The target is an M35 family metallo-endopeptidase from Stenotrophomonas.

Target sequence: MTFNETARYRSWFGEHGDPNIANPINDRIRKTISGVATRFALLKPPSCDCPEEMVADTIAWISTAVPYVVNYCPGFFDLPVGPHVPSGSRAATIYHEVTHFADAHALATTDLDEQFPSPEDARYVARTARDLASEHAYGYEYFADNHGNEN

Starting minibinder sequence: MSDEEDLKKLSIAIAIAQLHEKFAQLSRNSKNSEKKFKKNLKEFIKRLEKGEKVSEELFKELL

Folding the sequences together gives this model.
């Protein structure tokens, strides 16, 4: 069974048709998921630079002008460590941020202007706008966290 | 490629995220050397590929 035939994949990325037919959207999603080790191997040292105006509202952030630097705000260290937690997790947050960086095999994700940040929002995007789900950093975050504990 | 291979790559990425946040916690008030981090990251990935599990003991060894 391929990724796009699982309940987990469908929940976060939607229905993408016959897995035996070439599909550039499925290719993008699979490259993003399976290629993350390449992106993670490029990570620069962590930064704890958090502008004062971001401290209250931001857990972690990146700038495409400073590739592969993830910046941690103080609230990040209050998150639970492990996956499968309702309030979000440290590892899933970092995974989310790393998907924003393009690599040789996949395009960067977006946050969709923070319009759809919750797990239910990400599932809504997957049901109604599958093309956007393929670029949605929160969808990848909750897939990596296995937030719904789907198979 | 197989789903098992893709899930293994995801598992390694999550493990690297754990290493990365541990370094961030240790360096909140100091600067890290890029050379030191890259060396530690390469060794960490190598040990995971050999089947070593993520643990506090492993983090203590690599800092």

Nothing here was measured; the structures and outcomes alike are computed predictions.

The first trial combined D6L and Q25E, both in the binder's first helix, and the variant was predicted to bind far better than the starting design. D6 had formed a salt bridge with target R30 and touched S34. Leucine gave up the charge pair but lay against target F3, R30, I33 and S34, a patch with ample nonpolar surface. E25 kept the glutamine's contact with target F77 and added a salt bridge to R90. Either replacement could have supplied the gain, and both entered the running best.

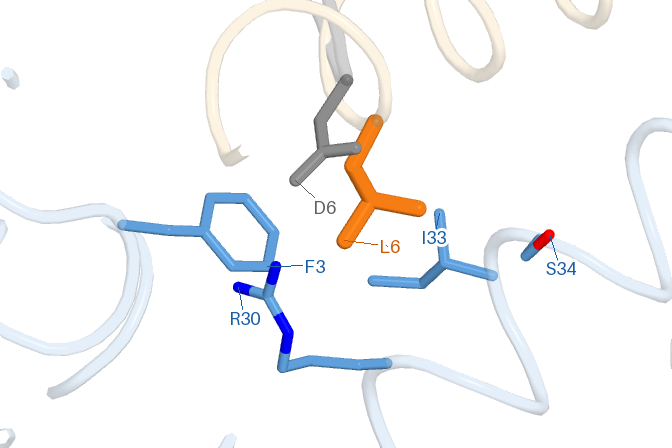
D6L beside target F3, R30, I33 and S34, with the old side chain gray, the new one orange and the target residues blue. These views use one predicted model apiece and draw its polar contacts as dashes; the discussion ignores those that don't recur across predictions.

With E56D, in the third helix, the binder was expected to hold the target much as before. Neither acid made a lasting contact with the target, so shortening the side chain presumably had little to disturb. E56 was retained.

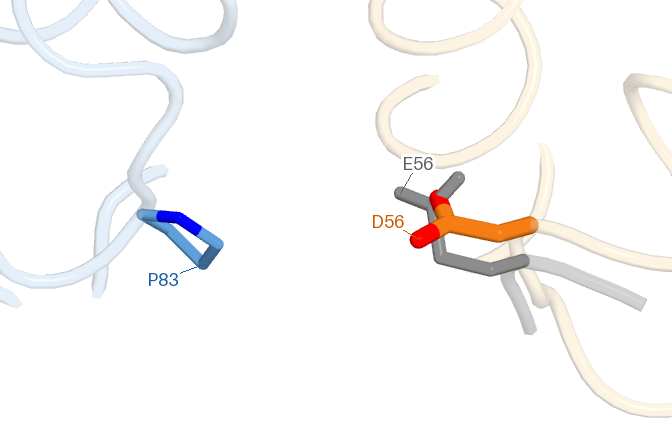
E56D, shown with target P83.

For L10A, in the first helix, the computed verdict was far worse. Leucine had reached target I33, Y95, F143 and A144, whereas alanine touched only the last two. Other contacts shifted as well, and binder L6 lost target F3. A methyl group was probably too small to fill this hydrophobic site, and L10 stayed.

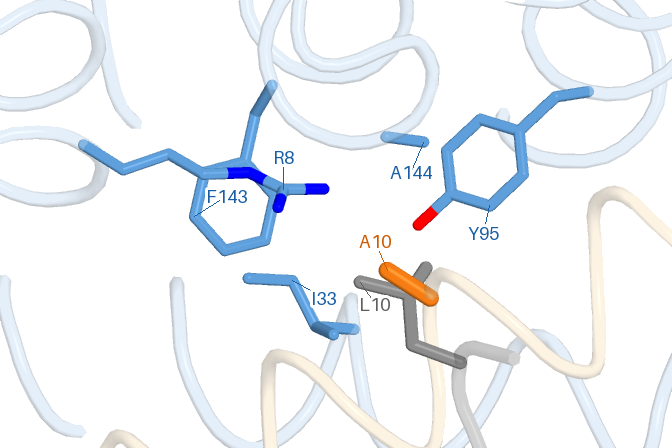
L10A among target R8, I33, Y95, F143 and A144.

Carrying E21A, farther along that helix, the binder was predicted to attach with about equal firmness. Glutamate had rested against target F76, R90 and I94 and paired with the charge of R90; alanine merely touched the arginine. The salt bridge seemed dispensable, perhaps because binder E25 also paired with that residue. The replacement was not adopted.

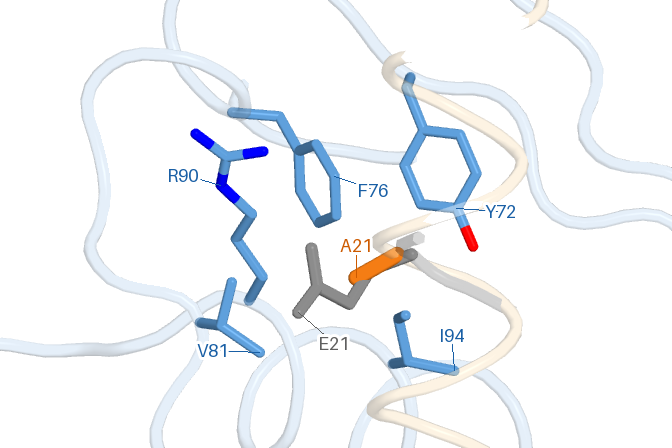
E21A with target Y72, F76, V81, R90 and I94.

The modelled affinity of the H20F variant came out behind that of the running best. From the first helix, histidine had hydrogen-bonded to target Y72 and the backbone of K44 while lying against L43, P46 and Y72. Phenylalanine kept that packing and reached target I94, but could form neither hydrogen bond. In this setting the extra nonpolar contact apparently fell short of repaying the loss, and H20 remained.

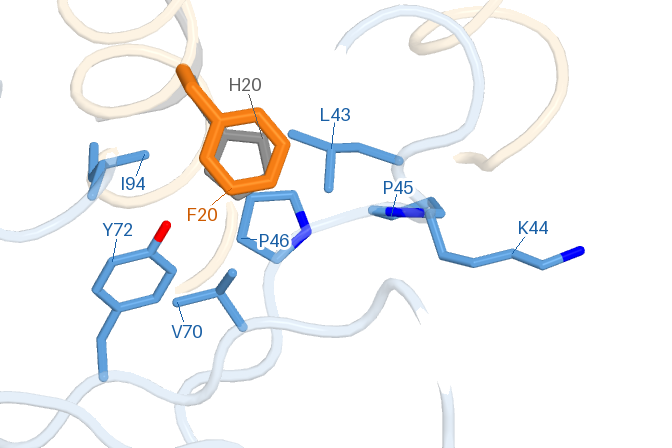
H20F with target L43, K44, P46, Y72 and I94.

The variant pairing L7V with A24D, both in the first helix, was predicted to bind far worse. L7 had touched target F3, and A24 had nestled against target P46, Y72 and F77. The variant could not be placed reliably, so its contacts were unknown. Burying a carboxylate among those three rings would plausibly be costly, although the valine may have contributed. Both were discarded.

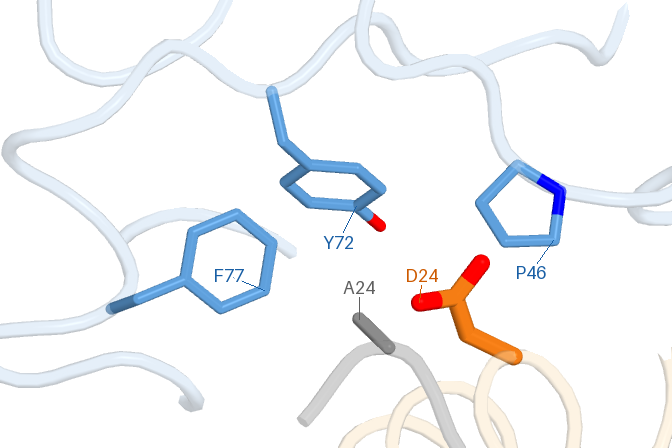
A24D with target P46, Y72 and F77.

With Q18V, the binder was expected to bind far less avidly, and no dependable arrangement of the complex emerged. Q18 had only grazed target A91, so its contacts did not explain the result. A β-branched residue might have unsettled the first helix at this point. Glutamine was kept.

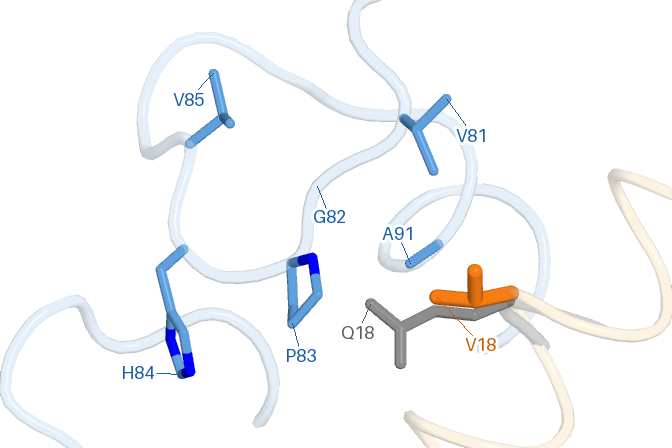
Q18V with target V81, P83, H84, V85 and A91.

For L41Y, in the second helix, the prediction was better binding. Leucine had leaned on target A41; tyrosine instead met L43 and hydrogen-bonded to the backbone of F40. A ring ending in a hydroxyl seemed to suit this junction of helix and loop, which offered both nonpolar surface and an accessible backbone. The gain came even though binder E34 lost its salt bridge to target K44, and Y41 joined the running best.

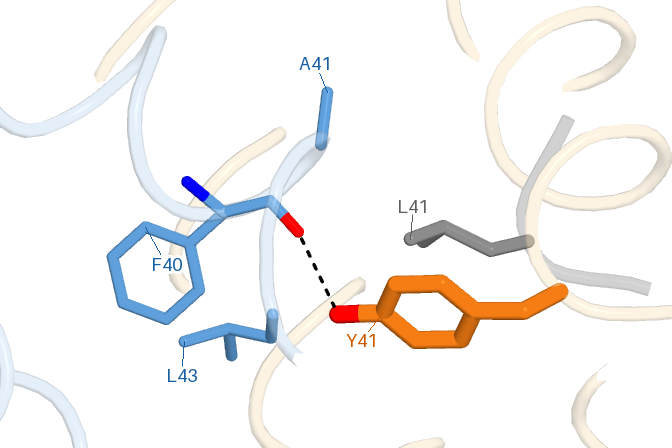
L41Y with target F40, A41 and L43.

Carrying L6N and Y41M, the binder was predicted to attach far less firmly, with no trustworthy placement on the target. Asparagine put a polar amide where leucine had covered target F3 and I33, and methionine lacked the hydroxyl that had reached the backbone of target F40. The two costs could not be separated, and neither replacement was kept.

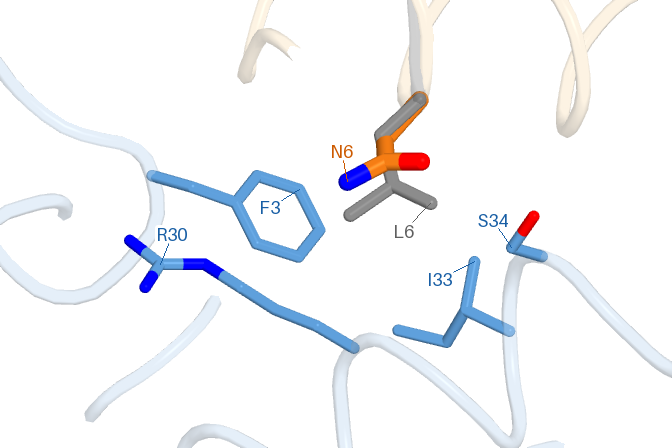
L6N with target F3, R30, I33 and S34.

The computed affinity of the variant with R28K and F37Y came out far behind, and its binding geometry was uncertain. R28, in the first helix, had touched target F77, while F37, in the second, had lain along target K44, P45 and P46. An added hydroxyl may have fitted poorly against that loop, or lysine may have been a poor substitute for arginine's flat guanidinium group. The running best stood.

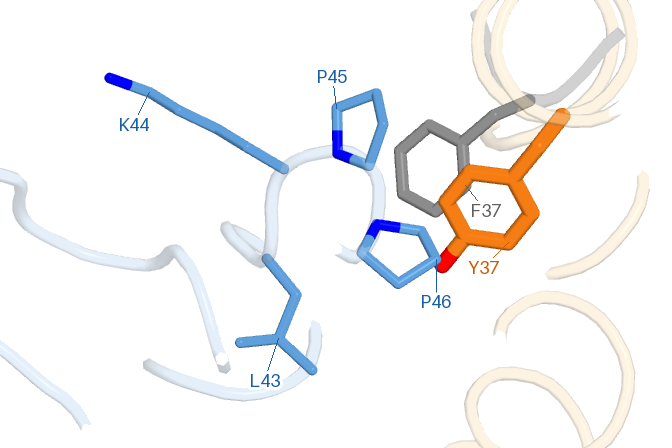
F37Y with target L43, K44, P45 and P46.

The A13S variant was predicted to bind the target better. In the first helix, alanine had touched target A37, F40 and Y95, and serine kept the two aromatic neighbours. Its hydroxyl added polarity with little bulk, but no new hydrogen bond to the target appeared, so the contacts left the gain unexplained. S13 was carried forward.

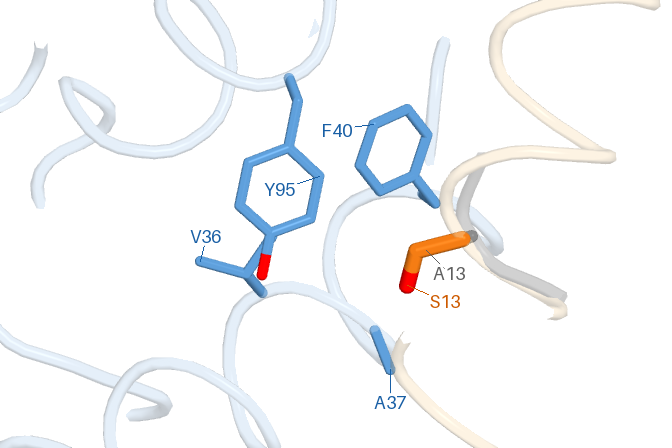
A13S with target V36, A37, F40 and Y95.

With L10R and I14L, a turn apart in the first helix, the binder was expected to bind far less avidly. Arginine lost the leucine's contacts with target I33 and F143 and brought a positive charge near target R8. L14 preserved the isoleucine's contacts with target Y95 and A144 and added A91. Repulsion and lost packing at position 10 were the likelier cause, though the trial did not isolate them. Both replacements were dropped.

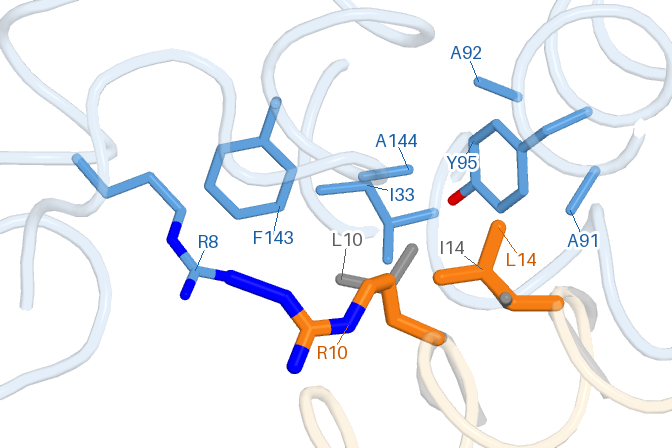
L10R and I14L with target R8, I33, A91, Y95, F143 and A144.

For E34D with F37M, both in the second helix, the computed verdict was far worse. Aspartate touched target P45 as glutamate had, while methionine kept target K44 and P45 but lost P46. Aromatic faces pack well against proline rings, so removing the phenylalanine may have mattered most, although the shorter acid could have shared the blame. Neither was retained.

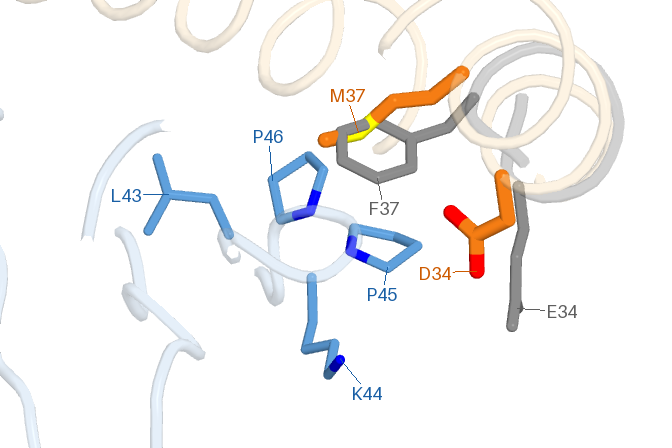
F37M and E34D with target L43, K44, P45 and P46.

Carrying L7F and Y41F, the binder was predicted to attach about as firmly as the running best. F7 met target F3, as leucine had. F41 stayed against target L43 without the hydrogen bond to F40, and binder I45 lost target A41. Either the hydroxyl counted for little or the larger residue at position 7 offset its removal. L7 and Y41 remained.

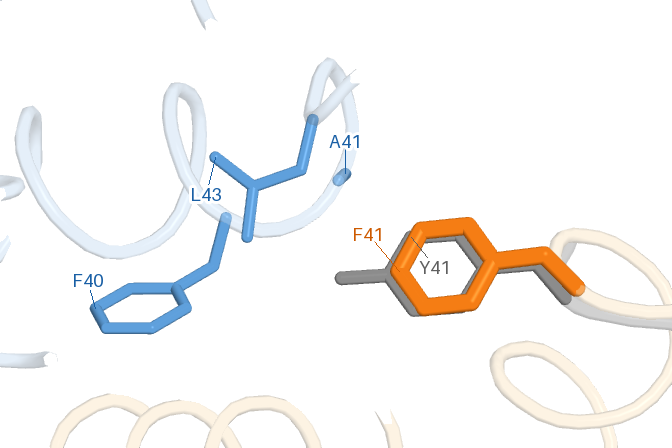
Y41F with target F40, A41 and L43.

The modelled affinity of the variant with I16V and E25Q, both in the first helix, came out about even. The smaller valine still reached target F40. Glutamine stayed against target F77 and exchanged the salt bridge to R90 for a hydrogen bond, suggesting that a neutral polar partner could serve that arginine. The running best was unchanged.

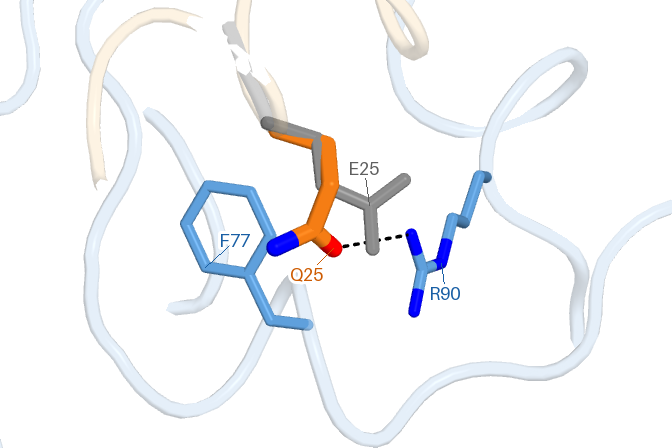
E25Q with target F77 and R90.

The H20F variant, now made on a binder containing S13 and Y41, was predicted to bind about equally well. Both hydrogen bonds again disappeared, and the phenyl ring lay against target L43, P46, V70 and I94. This time binder S27 hydrogen-bonded to target Y72, which may have compensated. The cost of the replacement thus appeared to depend on its surroundings. H20 was kept.

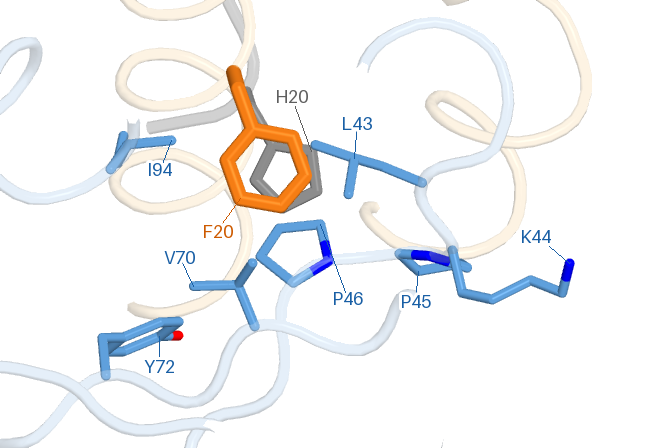
H20F with target L43, K44, P46, V70, Y72 and I94.

With L10F and A17I, the binder was expected to bind far less avidly, and its position on the target was unresolved. L10 had occupied the site formed by target I33, Y95, F143 and A144, and A17 had fitted against target F40, A91 and I94. Both replacements added bulk to the contact face of the first helix, and either might have kept it from seating. Both were set aside.

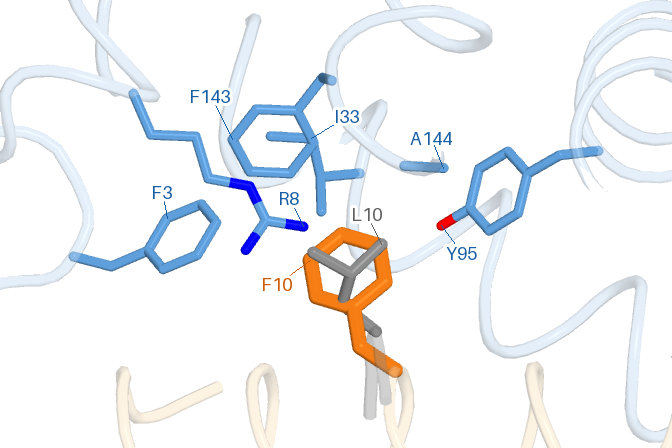
L10F with target F3, R8, I33, Y95, F143 and A144.

For A17F alone, the prediction was far worse binding, with no reliable model of the complex. The space among target F40, A91 and I94 had accommodated a methyl group but probably could not take a ring. This suggested that crowding at position 17 could also have accounted for the preceding result. A17 stayed.

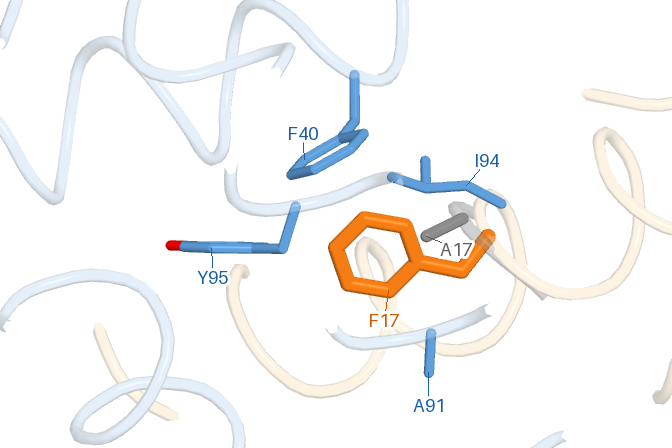
A17F with target F40, A91, I94 and Y95.

Carrying Q18R, the binder was predicted to attach with much the same firmness. Arginine, like glutamine, only brushed target A91. Both are long and comfortable in a helix, consistent with the idea that valine had been penalized for its branching near the backbone. The replacement was not adopted.

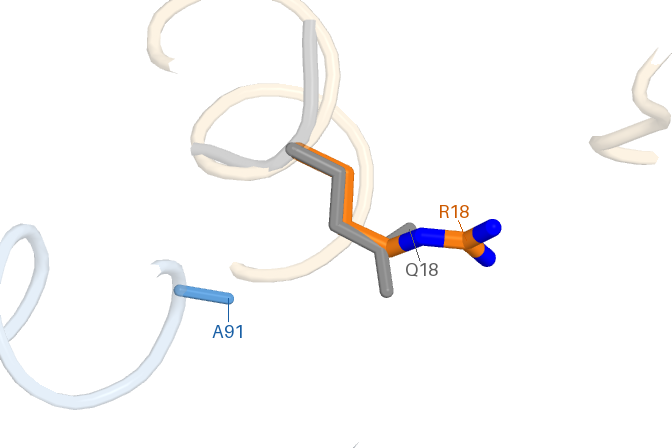
Q18R with target A91.

The best design overall carried D6L, A13S, Q25E and L41Y. Its interface was modelled with confidence, and it was predicted to bind far better than the starting design.

Final sequence: MSDEELLKKLSISIAIAQLHEKFAELSRNSKNSEKKFKKNYKEFIKRLEKGEKVSEELFKELL

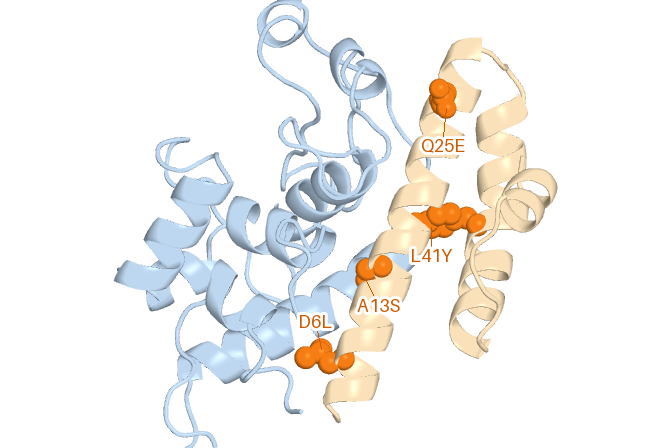
The whole final complex, with the target pale blue, the binder pale orange and the side chains that differ from the start as orange spheres.

Against this target, the predictions favored a first helix with closely fitted nonpolar side chains. Leucine served at binder position 10, facing target I33, Y95, F143 and A144, and alanine at 17, facing target F40, A91 and I94. Paired replacements also pointed, less directly, to leucine at 6 and alanine at 24. Serine was preferred to alanine at 13, histidine was the safer choice at 20, and either glutamate or glutamine at 25 could engage target R90. On the second helix, the predictions favored an aromatic residue at 41 beside target L43 and, probably, phenylalanine at 37 against target P45 and P46.

The predictions argued against shrinking binder L10, placing a large residue at 17 or putting valine at 18. With less certainty, they disfavored a positive charge near target R8, an acid at binder position 24 and a polar residue at 6. The salt bridge from binder E21, by contrast, could be given up at little predicted cost.